The binder covered a mostly helical patch, mixing nonpolar, polar and charged side chains, on the surface of an antibiotic biosynthesis monooxygenase from an unclassified Anderseniella.

The target sequence, possibly a single domain of the protein, was: MFVVTAEFRLKPDMLNAFMPLMLIQAEKSLSNEPGCLVFDVCIEHDDSEDVVFLYEVYQDEAAFALHMETPHYLAFSETTSELVAAKSVRRYDRILPQTGPLQ

The starting nanobody was: QVQLQESGGGLVQAGGSLRLSCAASGNTSSIIYMGWYRQAPGKEREFVAGIYGSLTFYADSVKGRFTISRDNAKNTVYLQMNSLKPEDTAVYYCAAFGAETFPPYWGQGTQVTVSS

A model of the two together, with the target as the first chain:
Amino acid sequence: MFVVTAEFRLKPDMLNAFMPLMLIQAEKSLSNEPGCLVFDVCIEHDDSEDVVFLYEVYQDEAAFALHMETPHYLAFSETTSELVAAKSVRRYDRILPQTGPLQ
Amino acid sequence: QVQLQESGGGLVQAGGSLRLSCAASGNTSSIIYMGWYRQAPGKEREFVAGIYGSLTFYADSVKGRFTISRDNAKNTVYLQMNSLKPEDTAVYYCAAFGAETFPPYWGQGTQVTVSS
């Protein structure tokens, strides 16, 4: 399994403008990408910053490459670009669990 | 295709109220998010409020004054605007986002003018 984490630091006061667009992207990834197994959208527990955290699991690295080519990903990226101050992405190989969900 | 029709704009004195409506027609089952945006003269369009399922979102500048709601039977989204201020003066646009969301469907806009 191939794990991706993303962190969006939003411009001031942009969380409420960003979040519904993020939820659309998450829903489309889970429903339209067979290789997207997990797409969790998280906000900070103590809501003190404009940061959105994503935890994503793909069947393999090729499935993540396909994700970045989808119309819904490209639309999300273009639509939200003005709202985002910084974005970071990290990639991991999942060691445990080796299988699941859908392993 | 989706068509959006806004209504309910007008002139109101500061401290007053207006209720905007956005009626959706066409392939409305494809819509997953609806929102209100506004554009004042010489400014960029900005987010006002949105509704995604049961979740509601508000720009900080309108929290506590504006309320978004939806009537699923009528495919209509409402924006109740209370305690209006002159800085709320803008053209208000309804937007609908669906399965093929790029670009979203836009209404034609409705003018809201708040006099001091």
């Amino acid at each position: 399994m191939f794990v991706v984490t993303a962190e969006f630091r939003l411009k001031p006061d942009m969380l409420n403008a960003f979040m519904p667009l993020m939820l659309i992207q998450a829903e489309k990834s889970l429903s339209n990408e067979p290789g997207c197994l997990v797409f969790d959208v998280c906000i900070e527990h103590d809501d003190s910053e404009d940061v959105v955290f994503l935890y994503e699991v793909y069947q393999d690295e090729a499935a993540f490459a396909l994700h970045m080519e989808t119309p819904h990903y490209l639309a999300f990226s273009e639509t939200t670009s003005e709202l985002v101050a910084a974005k970071s992405v990290r990639r991991y190989d999942r060691i445990l669990p080796q299988t699941g969900p859908l392993q | 295709q989706v068509q959006l029709q806004e209504s309910g704009g007008g002139l109101v004195q500061a401290g007053g109220s207006l209720r905007l409506s956005c009626a959706a027609s066409g392939n409305t089952s494809s819509i997953i998010y609806m929102g209100w945006y506004r554009q004042a003269p010489g400014k960029e369009r900005e987010f006002v409020a949105g509704i995604y399922g049961s979740l509601t979102f508000y720009a900080d500048s309108v929290k506590g004054r504006f309320t978004i709601s939806r009537d699923n039977a009528k495919n209509t989204v409402y924006l109740q605007m209370n305690s209006l201020k002159p800085e709320d003066t803008a053209v208000y646009y309804c937007a609908a986002f669906g399965a093929e969301t790029f670009p979203p469907y836009w209404g034609q806009g409705t003018q809201v003018t708040v006099s001091s």

Residues were numbered sequentially along each chain, without an antibody numbering scheme. All structures, and every verdict on whether a change helped, hurt or preserved binding, came from computation rather than measurement. Each round altered the best design so far and was compared with it, and changes were carried forward only where stated.

Round 1 made Ile32Val/Phe57Tyr in the nanobody. Ile32, in CDR1, had rested on the target's Ile24, and Phe57, in CDR2, had covered its Asn16, Met19, Pro20 and Leu23. The pair was predicted to impair binding severely. No reliable pose emerged, so the cost of shortening one side chain could not be separated from that of adding a hydroxyl to the other.

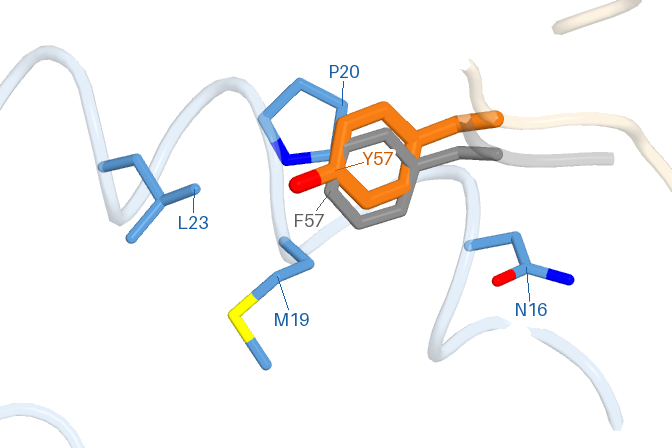
Phe57Tyr beside the target's Asn16, Met19, Pro20 and Leu23, with the old side chain gray, the new one orange and target residues blue. Only one of the repeated predictions is pictured each time, with dashes for its possible hydrogen bonds; only those that persist from model to model count as bonds in the text.

Round 2 tested Tyr52Trp/Phe97Tyr. Tyr52, in CDR2, had lain against the target's Leu23 and Ile24 and hydrogen-bonded to Glu27 and the Leu23 backbone, while Phe97, in CDR3, had touched Leu21 and Ile24. Binding was predicted to be impaired. Tyr97 kept the same partners, and Trp52 lay on Leu23, Ile24 and Glu27 without the hydrogen bonds, whose loss was a plausible cause.

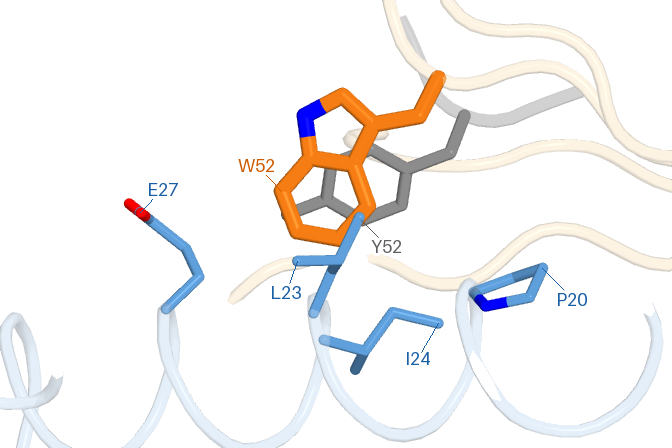
Tyr52Trp with the target's Leu23, Ile24 and Glu27.

In round 3, Tyr52Phe/Tyr58Phe removed the hydroxyls from Tyr52, the partner of the target's Leu23 and Glu27, and from CDR2's Tyr58, whose backbone bonded to Asn16. This was predicted to impair binding. Phe58 retained the backbone bond, whereas Phe52 made only packing contacts, again suggesting that the Tyr52 hydroxyl mattered.

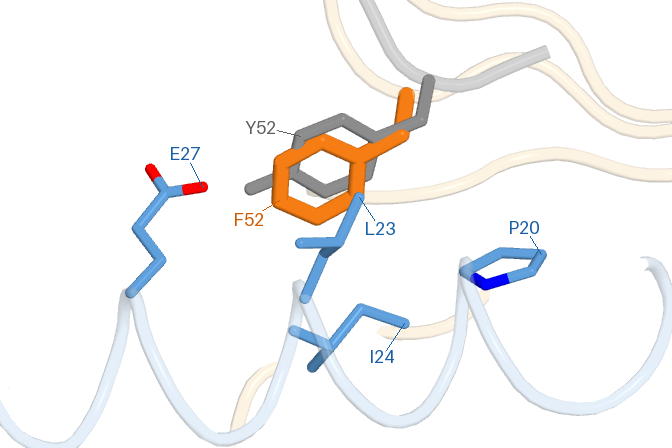
Tyr52Phe with the target's Leu23, Ile24 and Glu27.

Round 4 combined Tyr52Leu/Phe57Tyr, altering the CDR2 rings that together spanned the target from Asn16 to Glu27. A severe impairment of binding was predicted. The complex could not be modelled with confidence; leucine lacks both the ring and the hydroxyl of tyrosine, but either change could have been responsible.

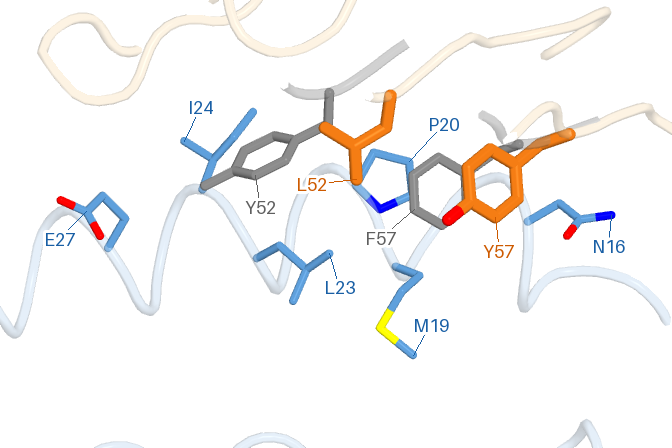
Tyr52Leu/Phe57Tyr with target residues including Asn16, Pro20, Leu23 and Glu27.

Round 5 introduced Tyr52Phe/Leu55Lys, taking away the hydroxyl bonded to the target's Glu27 and replacing a CDR2 leucine that only grazed Leu23. These changes were predicted to impair binding greatly. No dependable pose was obtained, although a charge near the nonpolar Leu23 may have compounded the loss of the hydroxyl.

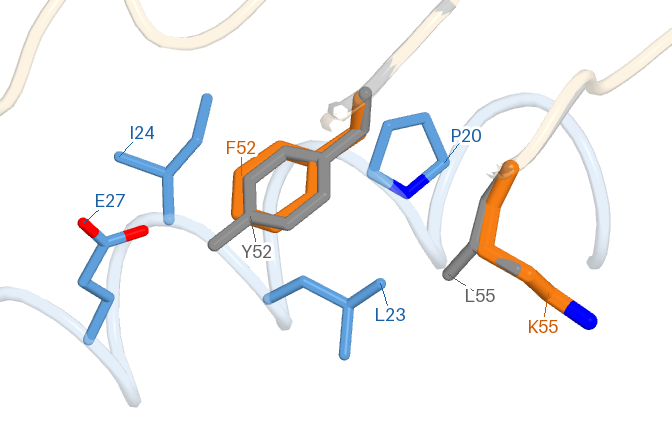
Tyr52Phe/Leu55Lys, superposed on the earlier pose, with the target's Leu23, Ile24 and Glu27.

Round 6 made Gly53Arg/Phe102Trp. Gly53, in CDR2, had no persistent partner, and Phe102, in CDR3, had leaned on the target's Ala75 and Glu78. The pair was predicted to improve binding and was carried forward. Arg53 formed a salt bridge with Glu27, and Trp102 lay against Ala75 and Thr79. The new charge pair was a likely contributor, though the larger ring may also have helped.

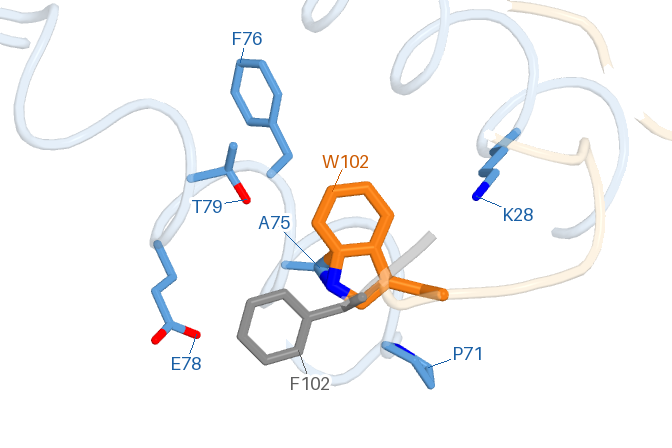
Phe102Trp with target residues including Ala75, Glu78 and Thr79.

Round 7 tested Phe57Val alone, at a ring that sat on the target's Asn16, Met19 and Pro20. Binding was predicted to be greatly impaired. The variant had no trustworthy pose, probably because a short, branched side chain could not cover the helix surface as the flat ring had.

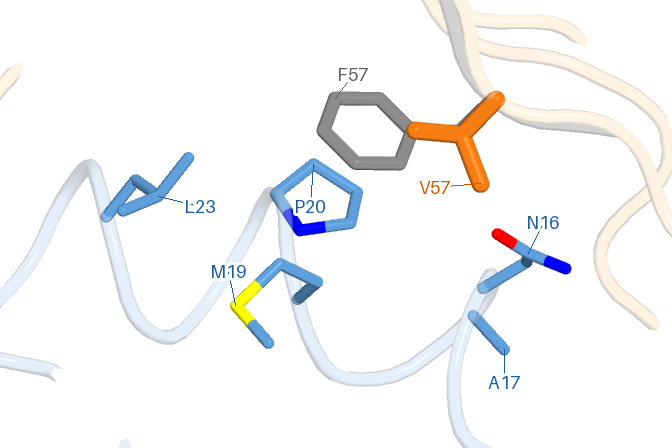
Phe57Val, superposed on the earlier pose, with the target's Asn16, Met19, Pro20 and Leu23.

In round 8, Phe97Asp put an acid in place of the CDR3 ring that touched the target's Leu21 and Ile24. The change was predicted to improve binding and joined the best design so far. Asp97 gave up Leu21, kept Ile24 and formed a salt bridge with Lys28. Elsewhere, framework Phe47 gained contact with Pro20, and the binder's Tyr52 and Ala99 settled against Glu27. Pairing with the lysine apparently suited this position better than nonpolar bulk.

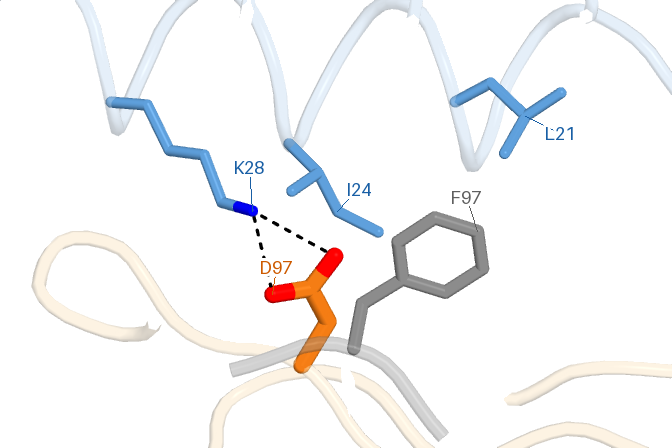
Phe97Asp with the target's Leu21, Ile24 and Lys28.

Round 9 made Arg53Phe/Glu100Leu. Arg53 had paired with the target's Glu27, while Glu100, in CDR3, had only brushed Ser31 and Asn32. The combination was predicted to impair binding. Phe53 found no stable partner, Leu100 only skimmed Asn32, and Tyr52 lost its hydrogen bond and packing with Glu27. A loosened hold on that glutamate was the likeliest explanation.

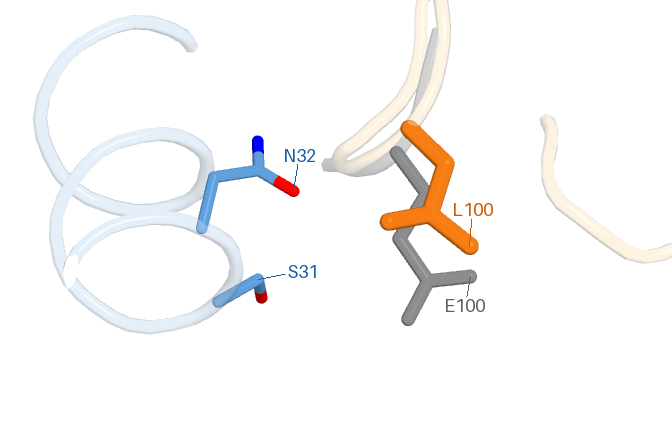
Glu100Leu with the target's Ser31 and Asn32.

Round 10 introduced Phe57Gly/Ala99Gln. Phe57 had covered the target's Asn16, Met19, Pro20 and Leu23, and Ala99, in CDR3, had touched Glu27 and bonded through its backbone to Asn32. A large impairment of binding was predicted. The nanobody took a different pose, with Gly57 faintly touching Glu69 and the Gln99 backbone bonded to that of Val89. Removal of the ring may have released the original site, though the glutamine was not tested separately.

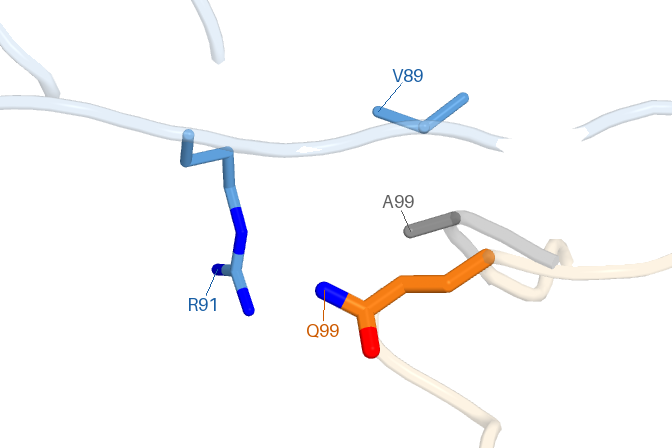
Ala99Gln with the target's Val89 and Arg91, the earlier binder superposed on the variant's pose.

Round 11 tested Ile32Pro/Tyr58His. The binder's Ile32 by then rested on the target's Glu27, and the Tyr58 backbone still bonded to Asn16. Binding was predicted to be essentially unchanged, and the pair was not retained. Pro32 and His58 preserved those contacts, although Tyr52 no longer packed against Glu27. A bond made by the backbone presumably left some freedom in the side chain at position 58.

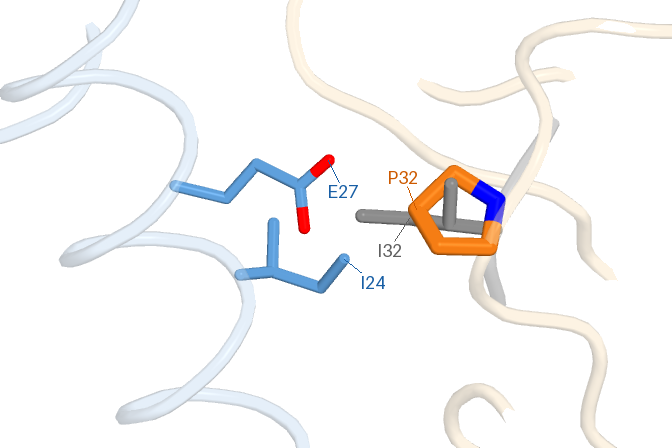
Ile32Pro with the target's Ile24 and Glu27.

In round 12, Tyr52Asp alone replaced the ring that lay on the target's Leu23, Ile24 and Glu27 and hydrogen-bonded to the glutamate. It was predicted to impair binding severely. The pose shifted, leaving Asp52 against the similarly charged Glu61. At the original site, aspartate would probably have repelled Glu27 while covering little of the nonpolar surface.

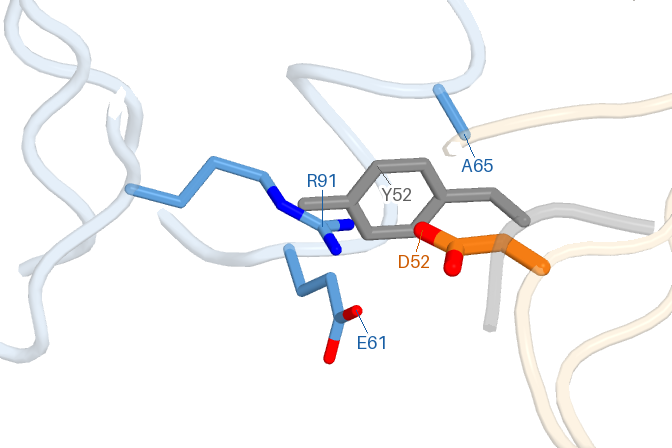
Tyr52Asp with the target's Glu61, Ala65 and Arg91, the earlier binder superposed on the variant's pose.

Round 13 combined Tyr52Leu/Asp97Ser, at the binder residues that engaged the target's Glu27 and Lys28, respectively, and shared Ile24. Predicted binding was greatly impaired. Leu52 kept Leu23 and Ile24 but lost Glu27, Ser97 had no lasting contact, and framework Asp60 stopped packing on Asp13. Nonpolar contact alone seemed unable to compensate for the lost hydrogen bond and salt bridge.

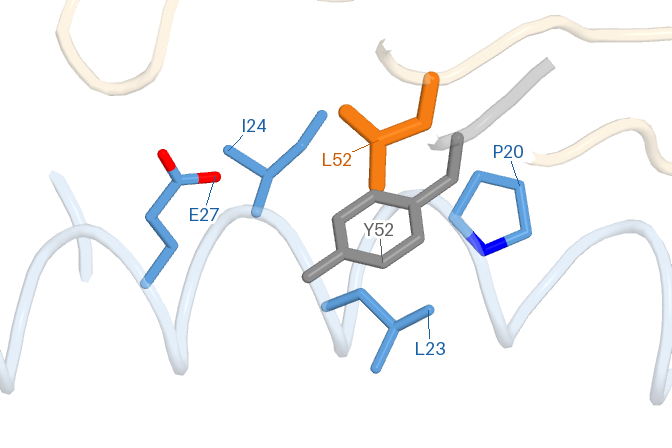
Tyr52Leu with the target's Leu23, Ile24 and Glu27.

Round 14 made Phe57Leu/Gly98Asp, changing the ring over the target's Asn16, Met19, Pro20 and Leu23 and a CDR3 glycine in marginal contact with Lys28. These changes were predicted to impair binding severely. No credible pose resulted. Leucine may have been a poor substitute for the ring, or the loop may have needed glycine's flexibility.

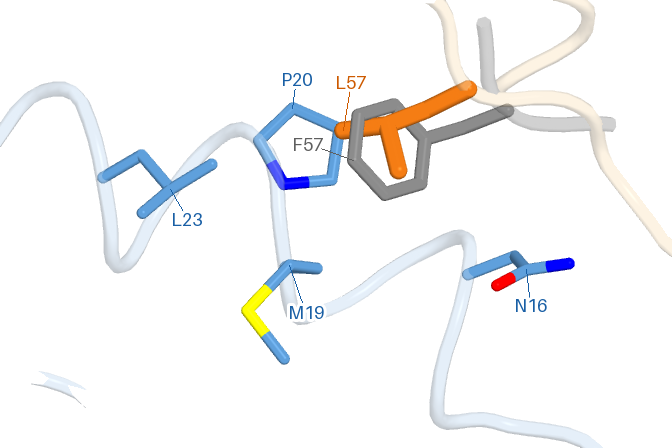
Phe57Leu with the target's Asn16, Met19, Pro20 and Leu23.

Round 15 introduced Thr101Ser/Trp102Val in CDR3. The Thr101 backbone had bonded to the target's Lys28, and Trp102 had come to lie on Pro71, His72 and Ala75. The pair was predicted to improve binding and was kept. Ser101 rested against Asn32 and His72 and hydrogen-bonded to the histidine, Val102 took over the backbone bond to Lys28, and Ala99 left Glu27. The smaller side chains probably let the loop reseat, though neither could be credited alone.

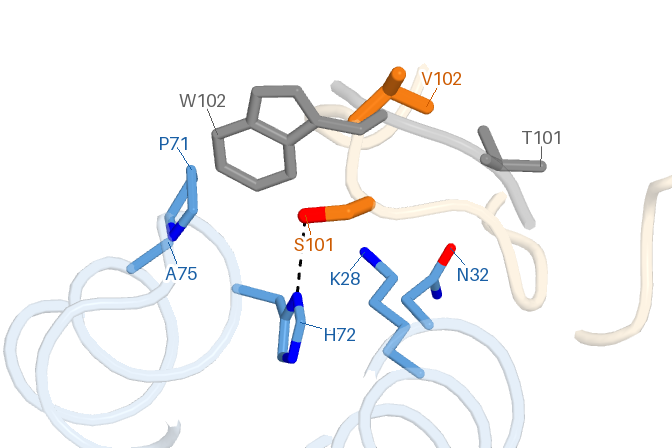
Thr101Ser/Trp102Val with target residues including Lys28, Asn32 and His72.

Round 16 tested Ala99Phe, at a CDR3 residue whose backbone bonded to the target's Asn32. The change was predicted to leave binding about the same and was not adopted. Phe99 kept that bond and added packing on Glu27 and Ser31, polar residues that perhaps offered little to a hydrophobic ring.

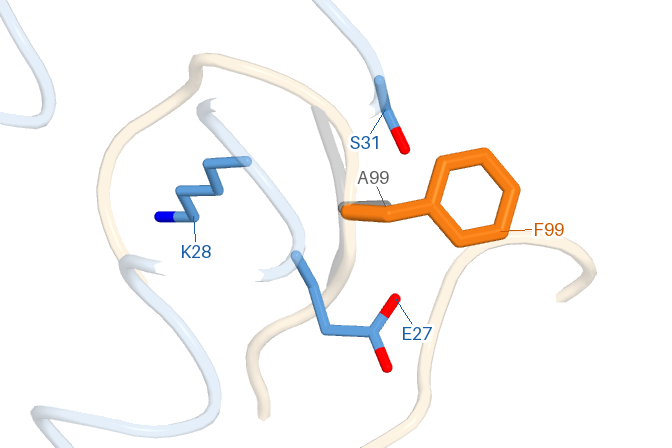
Ala99Phe with the target's Glu27, Lys28 and Ser31.

The best design overall was that of round 15, which differed from the start by Gly53Arg/Phe97Asp/Thr101Ser/Phe102Val. It was predicted to bind far better than the starting nanobody, with a confidently modelled interface.

Its sequence was: QVQLQESGGGLVQAGGSLRLSCAASGNTSSIIYMGWYRQAPGKEREFVAGIYRSLTFYADSVKGRFTISRDNAKNTVYLQMNSLKPEDTAVYYCAADGAESVPPYWGQGTQVTVSS

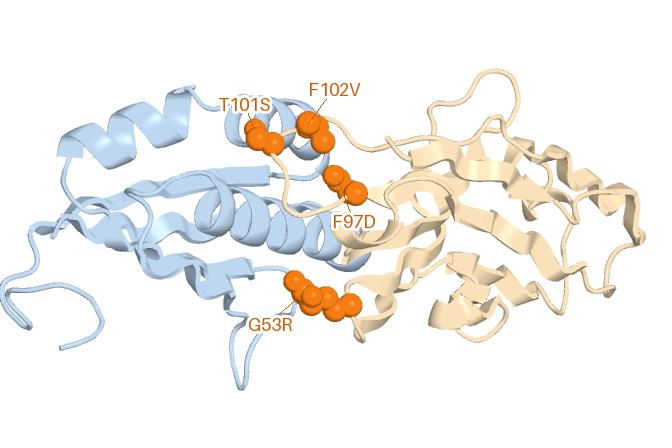
The final complex, with the target pale blue, the binder pale orange and the side chains that differ from the start as orange spheres.

Overall, the predictions favored aromatic cover for the target's nonpolar helix surface and complementary charges beside it. The binder's Phe57 lay over Met19, Pro20 and Leu23, flanked by the unvaried Tyr33 and Phe47, while Tyr52 combined a ring for Leu23 and Ile24 with a hydroxyl for Glu27. A positive side chain at binder position 53 suited the target's Glu27, and a negative one at 97 suited Lys28. Small residues at 101 and 102, taken together, were favored for hydrogen bonding to His72 and Lys28. Binder positions 58 and 99, which bonded through their backbones, appeared more tolerant, as did position 32.

The predictions argued against shrinking Phe57 or placing an acid at 52, and against giving up the salt bridges to Glu27 and Lys28. Every variant that replaced Tyr52 or Phe57 fared worse, even with a similar ring, although most carried a second change.